A phenylalanine on one strand of the target, a DUF6894 domain-containing protein from Bradyrhizobium, lay amid the binding loops of the starting antibody Fv. Around it were a tyrosine, a helix and several acidic residues.

Target sequence: MPRYYFHYRDGSSIFEDVVGEVFADASLAIQHATKIARELVRGGEPTNAAIVVVEGGQHLFEVPLGEQGD

Starting Fv: VH: EVQLQQSGPELVKPGASVKMSCKASGYNFATHAMHWVKQKPGQGLEWIGYIFALLNSLKYNEKFKGKATLTSDKSSSTAYMELSSLTSEDSAVYYCARISRGHYWGQGTLVTVSA VL: DIVMTQSPATLSVTPGDRVSLSCRASQSIGSDLHWYRQKSHESPRLLIKYASTLESGIPSRFSGSGSGSDFTLSINSVEPEDVGVYYCQNKLSSRLTFGSGTKLEIK

Predicted structure:
């Protein structure tokens, strides 16, 4: 199963995931990235931030952070 | 009321190791990077690295690889730094700091390496 | 690596003087330049963020200017409580880089 990395971009800063996580497919990896994004929103209100999902060195998807209503 | 409370001063011998702590309160510890900074007496500020618990993200200044080891415990909202193979060059005040979405510094931990 | 050069190293002034502190980056950093003051036996305190934005609670006599590689912190009328060491800092690529510092003294 592929290993996916979940990097966090916050303005000019990028925080690289040095461990990664194994998922059966990209759909499950995107669900995981969405969970991370929700936790980060609860810790603050980022304005230009996203979780970047990477597999095999390839940028697959971005999950933007946004203010969540209910 | 964000607060960063660091462990007390350490007096240690050359060649030993020391582990210090930085306990965070007033915010979600796991969702922000915790930086560590060295300041030798009468000198400037030198970045050691950060740990970002939620993201499994860790970065070191190359100068401190092999000297400093950063860890954390999410359940106690505490970041740790261990310094190994201590020499007199490691005598300094060490700060933890949260720099994202606010600017909060611990009070510093004084490490004195003395024979 | 980005090197931050501050000048002068020490500045001795009289209360009420206008002063300017310089910070030069070895390459362009846009506006990712932040100013701190560290008083004796204290942790650093943020004064100016993103080159020119005054931090909440900081007196309006402090101001910042510049972009790219040349930055200035200005104190319009120095007060005795302004004694300390001033550092410029950038945080590009999630690394913290500090300048060498400018010590401000009152005569």
């Amino acid at each position: 199963m592929p290993r996916y990395y979940f990097h966090y971009r916050d303005g000019s800063s990028i925080f690289e995931d040095v461990v990664g996580e194994v998922f059966a497919d990209a759909s499950l990896a995107i669900q995981h990235a969405t969970k991370i994004a929700r936790e980060l929103v609860r810790g603050g209100e980022p304005t230009n931030a996203a979780i970047v999902v990477v597999e095999g060195g390839q940028h697959l998807f971005e999950v933007p952070l946004g203010e969540q209503g209910d | 009321e964000v607060q960063l409370q660091q462990s007390g001063p350490e007096l240690v011998k050359p060649g030993a190791s020391v582990k210090m702590s930085c306990k965070a309160s007033g915010y979600n510890f796991a969702t922000h990077a915790m930086h560590w900074v060295k300041q030798k007496p009468g000198q400037g500020l030198e970045w050691i690295g950060y740990i970002f618990a939620l993201l499994n993200s860790l970065k070191y200044n190359e100068k401190f690889k092999g000297k400093a080891t950063l860890t954390s415990d999410k359940s106690s909202s505490t970041a740790y730094m261990e310094l190994s193979s201590l020499t007199s060059e490691d005598s300094a005040v060490y700060y933890c700091a949260r720099i994202s979405r606010g600017h909060y510094w611990g009070q510093g931990t004084l490490v004195t390496v003395s024979a | 690596d980005i090197v931050m050069t501050q000048s002068p190293a020490t500045l001795s002034v009289t209360p009420g003087d206008r002063v300017s502190l310089s910070c030069r980056a070895s390459q362009s950093i846009g506006s990712d330049l932040h100013w701190y003051r560290q008083k004796s036996h204290e942790s650093p305190r943020l004064l100016i963020k993103y080159a020119s934005t005054l931090e909440s609670g900081i007196p309006s006599r402090f101001s910042g200017s510049g972009s790219g590689s040349d930055f200035t912190l200005s104190i319009n009328s120095v007060e005795p409580e302004d004694v300390g060491v001033y550092y410029c800092q950038n945080k590009l690529s999630s690394r913290l880089t500090f300048g060498s510092g400018t010590k401000l003294e009152i005569k």

HC and LC mark the antibody's heavy and light chains, each numbered sequentially. All structures and binding effects here were computed rather than measured, so they may be mistaken. Each mutant was built on the best design so far, called the template.

## HC 50 and LC 93

Phenylalanine in place of HC Tyr50 and arginine in place of LC Ser93 left predicted binding about the same. Either ring at HC 50, in CDR-H2, rested against target Phe15, suggesting that the hydroxyl mattered little. The arginine, in CDR-L3, hydrogen-bonded to target Ser12, but only backbone to backbone. Neither mutation was kept.

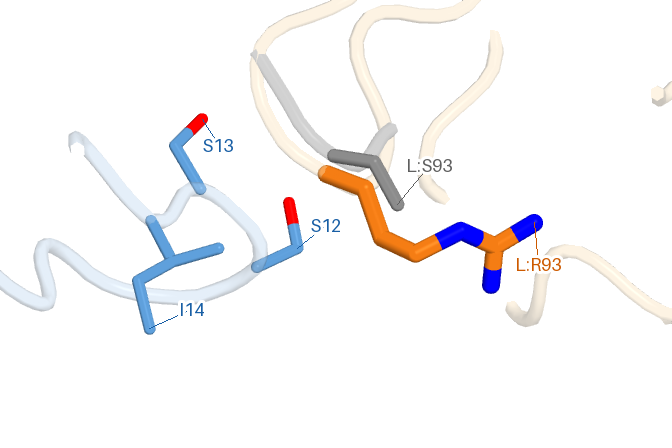
Arginine in place of LC Ser93, with the old side chain gray, the new one orange, and target Ser12, Ser13 and Ile14 blue. In every panel, a dashed line is a polar contact in that particular model; a bond that most other predictions lack is treated as absent in the text.

## HC 31, 57, 59 and 101

Serine in place of HC Thr31, aspartate in place of HC Ser57, tyrosine in place of HC Lys59 and tryptophan in place of HC Arg101 made a far poorer predicted binder. No reliable pose emerged to explain it. Ser57 had bonded to the backbone of target Glu16, so aspartate may have been unwelcome beside that acidic loop.

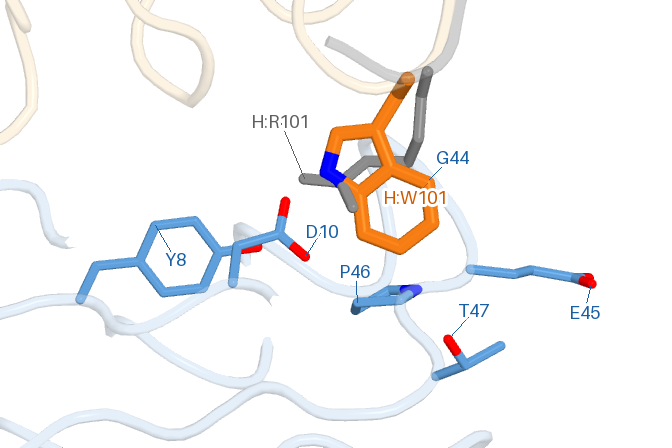
Tryptophan in place of HC Arg101, overlaid on the template's pose near target Tyr8, Asp10 and Gly44.

## HC 101 and LC 94

With asparagine in place of HC Arg101 and alanine in place of LC Ser94, predicted binding was stronger, and this mutant became the template. In CDR-H3, arginine's salt bridge to target Asp10 and hydrogen bond to Tyr8 gave way to a bond from asparagine to the Gly44 backbone. Meanwhile, HC His32 gained a bond to target Glu45.

The alanine stayed against target Phe15, trading serine's bond to Ile14 for a backbone bond to Ser13. Smaller side chains may have let the loops settle better, though neither mutation was tested alone.

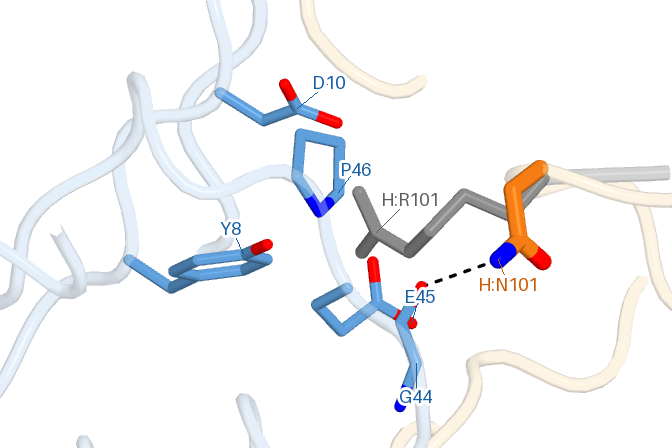
Asparagine in place of HC Arg101, near target Tyr8, Asp10 and Gly44.

## HC 58

Valine in place of HC Leu58 made no appreciable difference to predicted binding and was dropped. Both side chains only grazed target Glu16 and Val18, suggesting a peripheral position in CDR-H2.

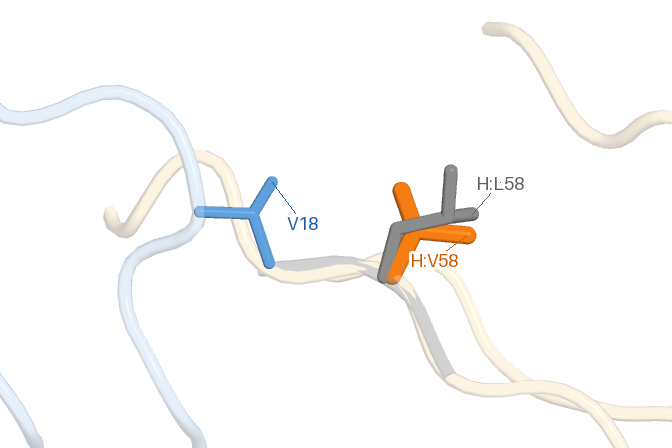
Valine in place of HC Leu58, beside target Val18.

## HC 58, 100 and 101, with LC 93

This mutant carried alanine in place of HC Leu58, valine in place of HC Ser100, lysine in place of HC Asn101 and arginine in place of LC Ser93. Predicted binding was far weaker. The lysine engaged target Glu45 and the Gly43 backbone, while HC His32 lost its bonds to both and may have been displaced. New salt bridges, from HC Lys101 to target Glu45 and HC Lys59 to target Glu16, did not rescue the combination.

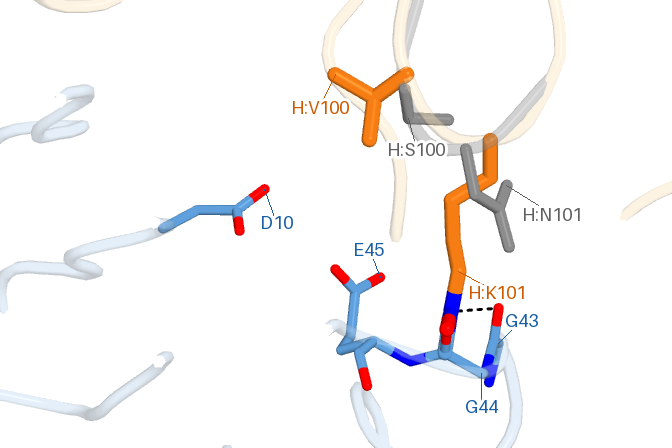
Lysine in place of HC Asn101 and valine in place of HC Ser100, near target Asp10, Gly43 and Glu45.

## HC 31, 57, 100 and 101

Serine in place of HC Thr31, glutamine in place of both HC Ser57 and HC Ser100, and tryptophan in place of HC Asn101 gave a poorer predicted binder. The enlarged CDR-H3 residues reached target Asp10, Phe15 and Glu45 through Thr47. However, HC Leu54 lost target Ile36, and HC Asn56 lost target Val18 and Val19. The added bulk may have pried CDR-H2 away.

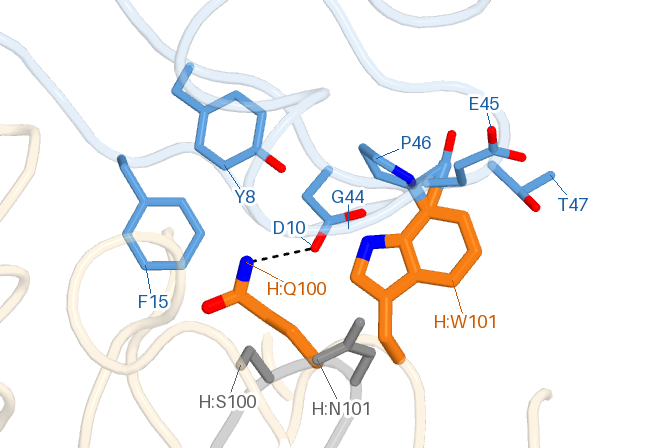
Tryptophan in place of HC Asn101 and glutamine in place of HC Ser100, near target Asp10, Phe15 and Pro46.

## HC 32, 50, 55 and 101

Threonine in place of HC His32, phenylalanine in place of HC Tyr50, isoleucine in place of HC Leu55 and glutamine in place of HC Asn101 left predicted binding level, so the template stood. Hydrogen bonds to target Gly43 and Gly44 disappeared, but the isoleucine added contact with Phe15, and HC Ser100 took over bonding to target Glu45. Gains and losses may have cancelled.

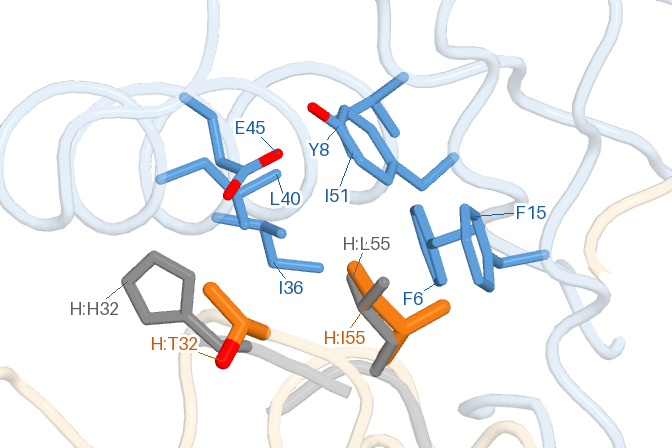
Isoleucine in place of HC Leu55 and threonine in place of HC His32, near target Tyr8, Phe15 and Glu45.

## HC 57

Asparagine in place of HC Ser57 weakened predicted binding. It kept the bond to the target's Glu16 backbone but no longer nestled against Phe15. HC Leu54 again lost target Ile36, and HC Asn56 its backbone bond to target Val18. Even a modestly larger side chain seemed to unsettle CDR-H2 here.

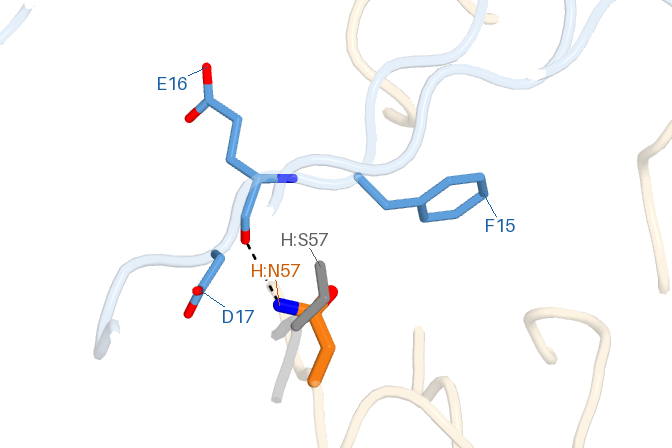
Asparagine in place of HC Ser57, beside target Phe15, Glu16 and Asp17.

## HC 28 and 56, with LC 91 and 92

Aspartate in place of HC Asn28, lysine in place of HC Asn56, arginine in place of LC Lys91 and tyrosine in place of LC Leu92 produced a better predicted binder, and all were carried forward. The lysine preserved the backbone bond to target Val18 and added a salt bridge to Glu21. The broad tyrosine ring leaned on target Ser12, which leucine had only brushed.

The arginine kept a backbone bond to target Ser13, and the aspartate made no lasting contact. Charge pairing and a closer light-chain fit were both plausible contributors.

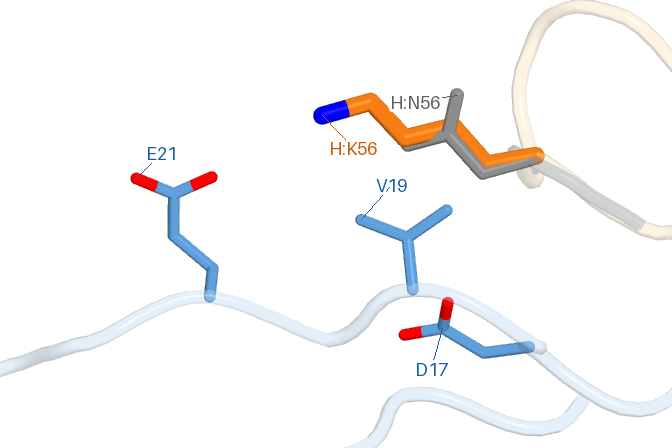
Lysine in place of HC Asn56, near target Asp17, Val19 and Glu21.

## HC 32, 50 and 56, with LC 92

With phenylalanine in place of both HC His32 and HC Lys56, and leucine in place of both HC Tyr50 and LC Tyr92, predicted binding was much weaker. The complex could not be modelled with confidence. Phenylalanine could supply neither histidine's hydrogen bond to target Gly43 nor lysine's salt bridge to Glu21, and removing the rings beside Phe15 and Ser12 may also have hurt.

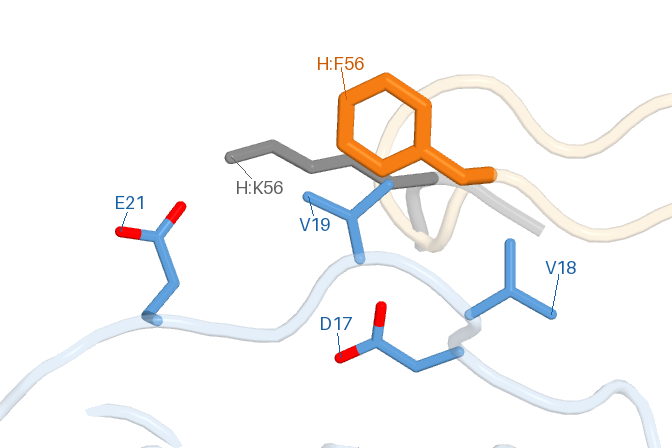
Phenylalanine in place of HC Lys56, near target Val18, Val19 and Glu21.

## HC 50

Histidine in place of HC Tyr50 made a poorer predicted binder. It still touched target Phe15, though HC Lys59 lost a bond to the target's Ile14 backbone. Since phenylalanine had been tolerated in combinations, the smaller, more polar ring was probably a less suitable partner for Phe15.

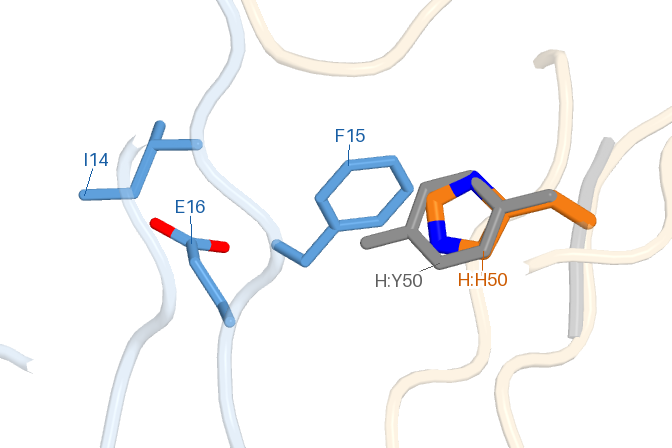
Histidine in place of HC Tyr50, beside target Ile14, Phe15 and Glu16.

## LC 32

Tyrosine in place of LC Asp32, in CDR-L1, left predicted binding essentially unchanged and was not kept. Aspartate's hydrogen bond to target Ser12 vanished, while LC Arg91 gained a salt bridge to target Asp10, perhaps in compensation.

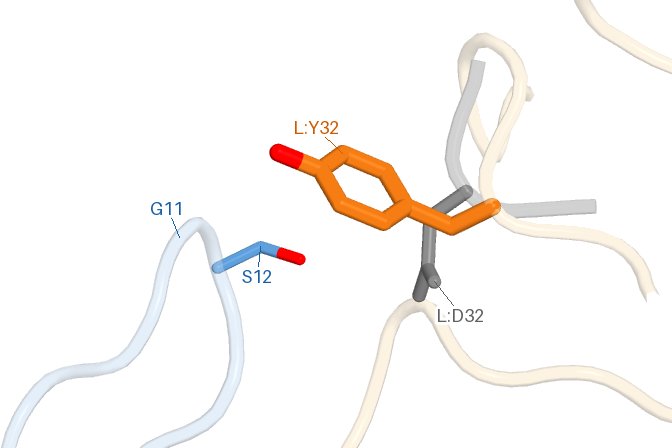
Tyrosine in place of LC Asp32, near target Gly11 and Ser12.

## HC 55

Isoleucine in place of HC Leu55 strengthened predicted binding and entered the template. It retained contact with target Tyr8 and Phe15 and also reached Asp17. Isoleucine branches closer to the backbone than leucine, a shape that apparently fitted these rings better. In its earlier appearance, the accompanying mutations or the different template may have masked the benefit.

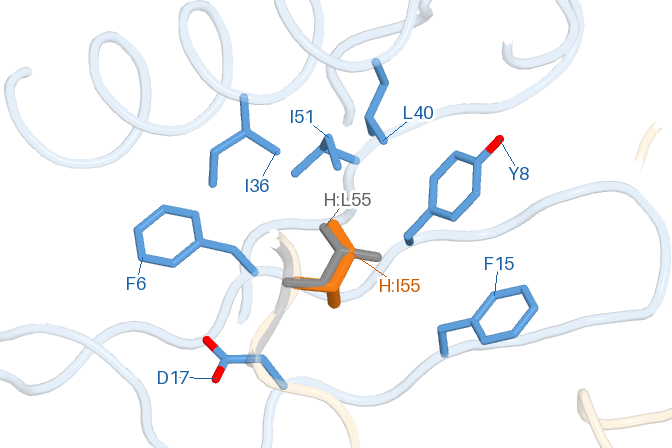
Isoleucine in place of HC Leu55, near target Tyr8, Phe15 and Asp17.

## HC 52 and 56

Leucine in place of HC Phe52 and proline in place of HC Lys56 led to weaker predicted binding. The leucine still met target Tyr8 and Phe15 but fell short of Leu40 on the helix. Proline kept the contacts with target Val18 and Val19, yet neighbouring HC Ile55 slipped off target Phe15. Either shorter reach or a stiffer loop could have been responsible.

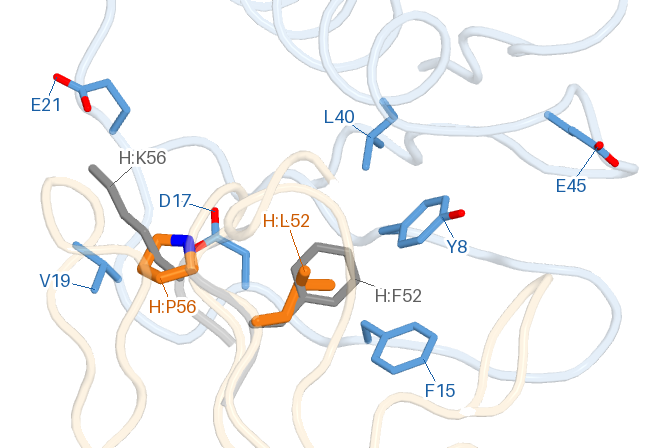
Proline in place of HC Lys56 and leucine in place of HC Phe52, near target Phe15, Val19 and Leu40.

## LC 93

With threonine in place of LC Ser93, predicted binding held steady and the template was retained. The backbone bond to target Ser12 was lost, but LC Tyr92 bonded to target Ser13. CDR-L3 seemed able to meet this stretch in several comparable ways.

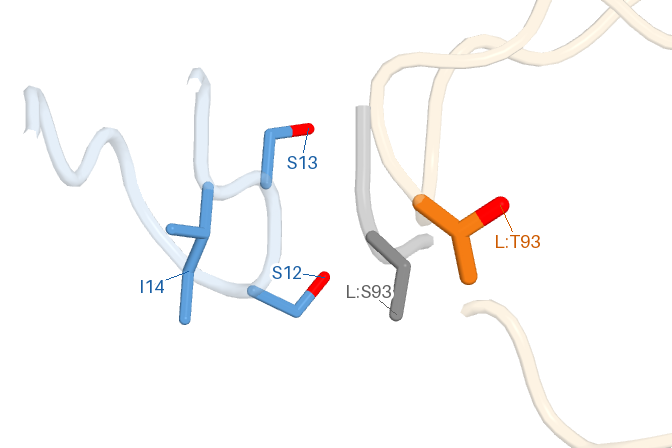
Threonine in place of LC Ser93, beside target Ser12, Ser13 and Ile14.

## HC 54, 55 and 56, with LC 94

Lysine in place of HC Leu54, aspartate in place of HC Ile55, and isoleucine in place of both HC Lys56 and LC Ala94 yielded a far poorer predicted binder. Without a trustworthy pose, the cause remained uncertain. Charges replaced hydrophobic side chains that had covered target Ile36, Leu40, Tyr8 and Phe15, a likely penalty, and the bulkier LC residue may have crowded target Ser13 and Phe15.

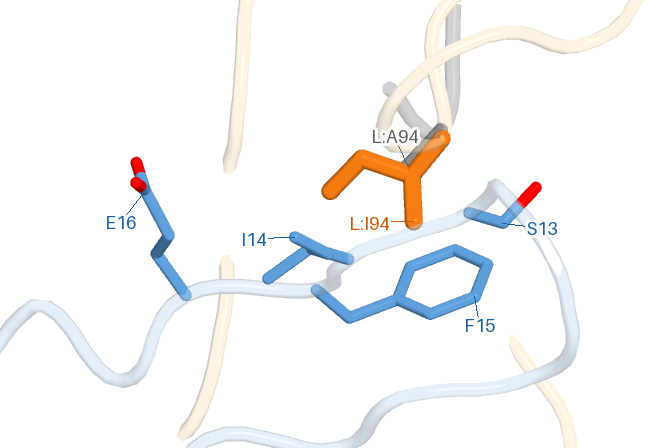
Isoleucine in place of LC Ala94, overlaid on the template's pose near target Ser13 and Phe15.

## HC 57 and LC 32

Histidine in place of HC Ser57 and asparagine in place of LC Asp32 sharply weakened predicted binding. The pose was too uncertain to interpret. LC 32 had already given up its bond to target Ser12 without harm, so suspicion fell on the histidine, probably too large for serine's niche beside target Phe15 and Glu16.

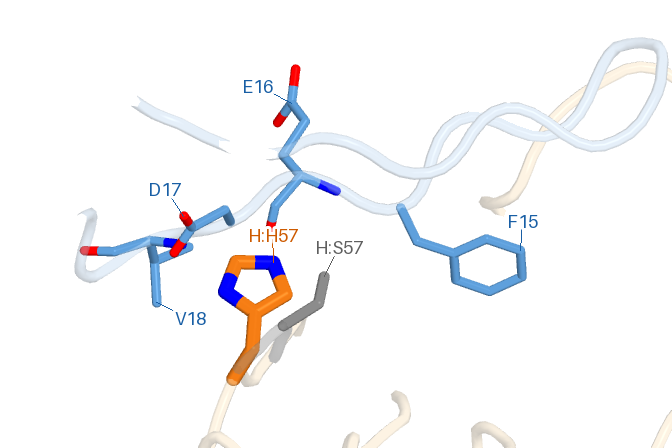
Histidine in place of HC Ser57, overlaid on the template's pose near target Phe15 and Glu16.

## What the predictions favored

The best design was the template that gained HC Ile55, a far better predicted binder than the start. It also carried HC Asp28, Lys56 and Asn101, and LC Arg91, Tyr92 and Ala94.

Final Fv: VH: EVQLQQSGPELVKPGASVKMSCKASGYDFATHAMHWVKQKPGQGLEWIGYIFALIKSLKYNEKFKGKATLTSDKSSSTAYMELSSLTSEDSAVYYCARISNGHYWGQGTLVTVSA VL: DIVMTQSPATLSVTPGDRVSLSCRASQSIGSDLHWYRQKSHESPRLLIKYASTLESGIPSRFSGSGSGSDFTLSINSVEPEDVGVYYCQNRYSARLTFGSGTKLEIK

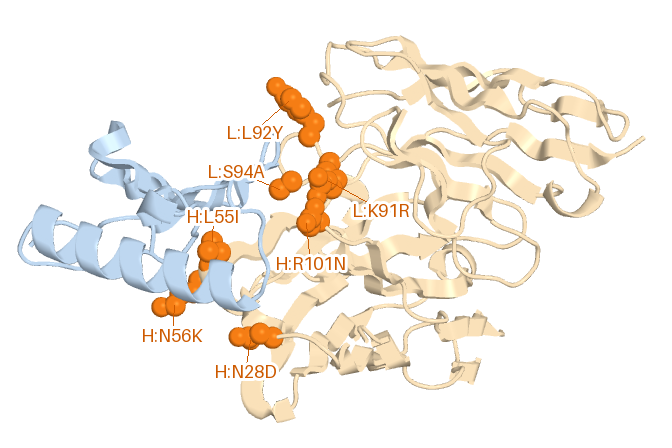
The final complex, with the target pale blue, the binder pale orange and the mutated side chains as orange spheres.

The predictions favored a hydrophobic CDR-H2 across target Phe15, Tyr8 and the helix: six-membered aromatic rings at HC 50 and 52, leucine at 54 and isoleucine at 55. Small residues, HC Ser57 and LC Ala94, completed the fit around Phe15.

At the rim, they favored HC His32 bonding to target Gly43 and Glu45, and a compact, neutral HC 101, though these positions were varied only in combinations. HC Lys56 held target Val18 and Val19, but its salt bridge did not persist in the final model. The light chain's hydrogen bonds near target Ser12 appeared interchangeable. The changes to avoid were anything larger than serine at HC 57, histidine at HC 50 and, less certainly, charges at HC 54 and 55 or extra bulk in CDR-H3.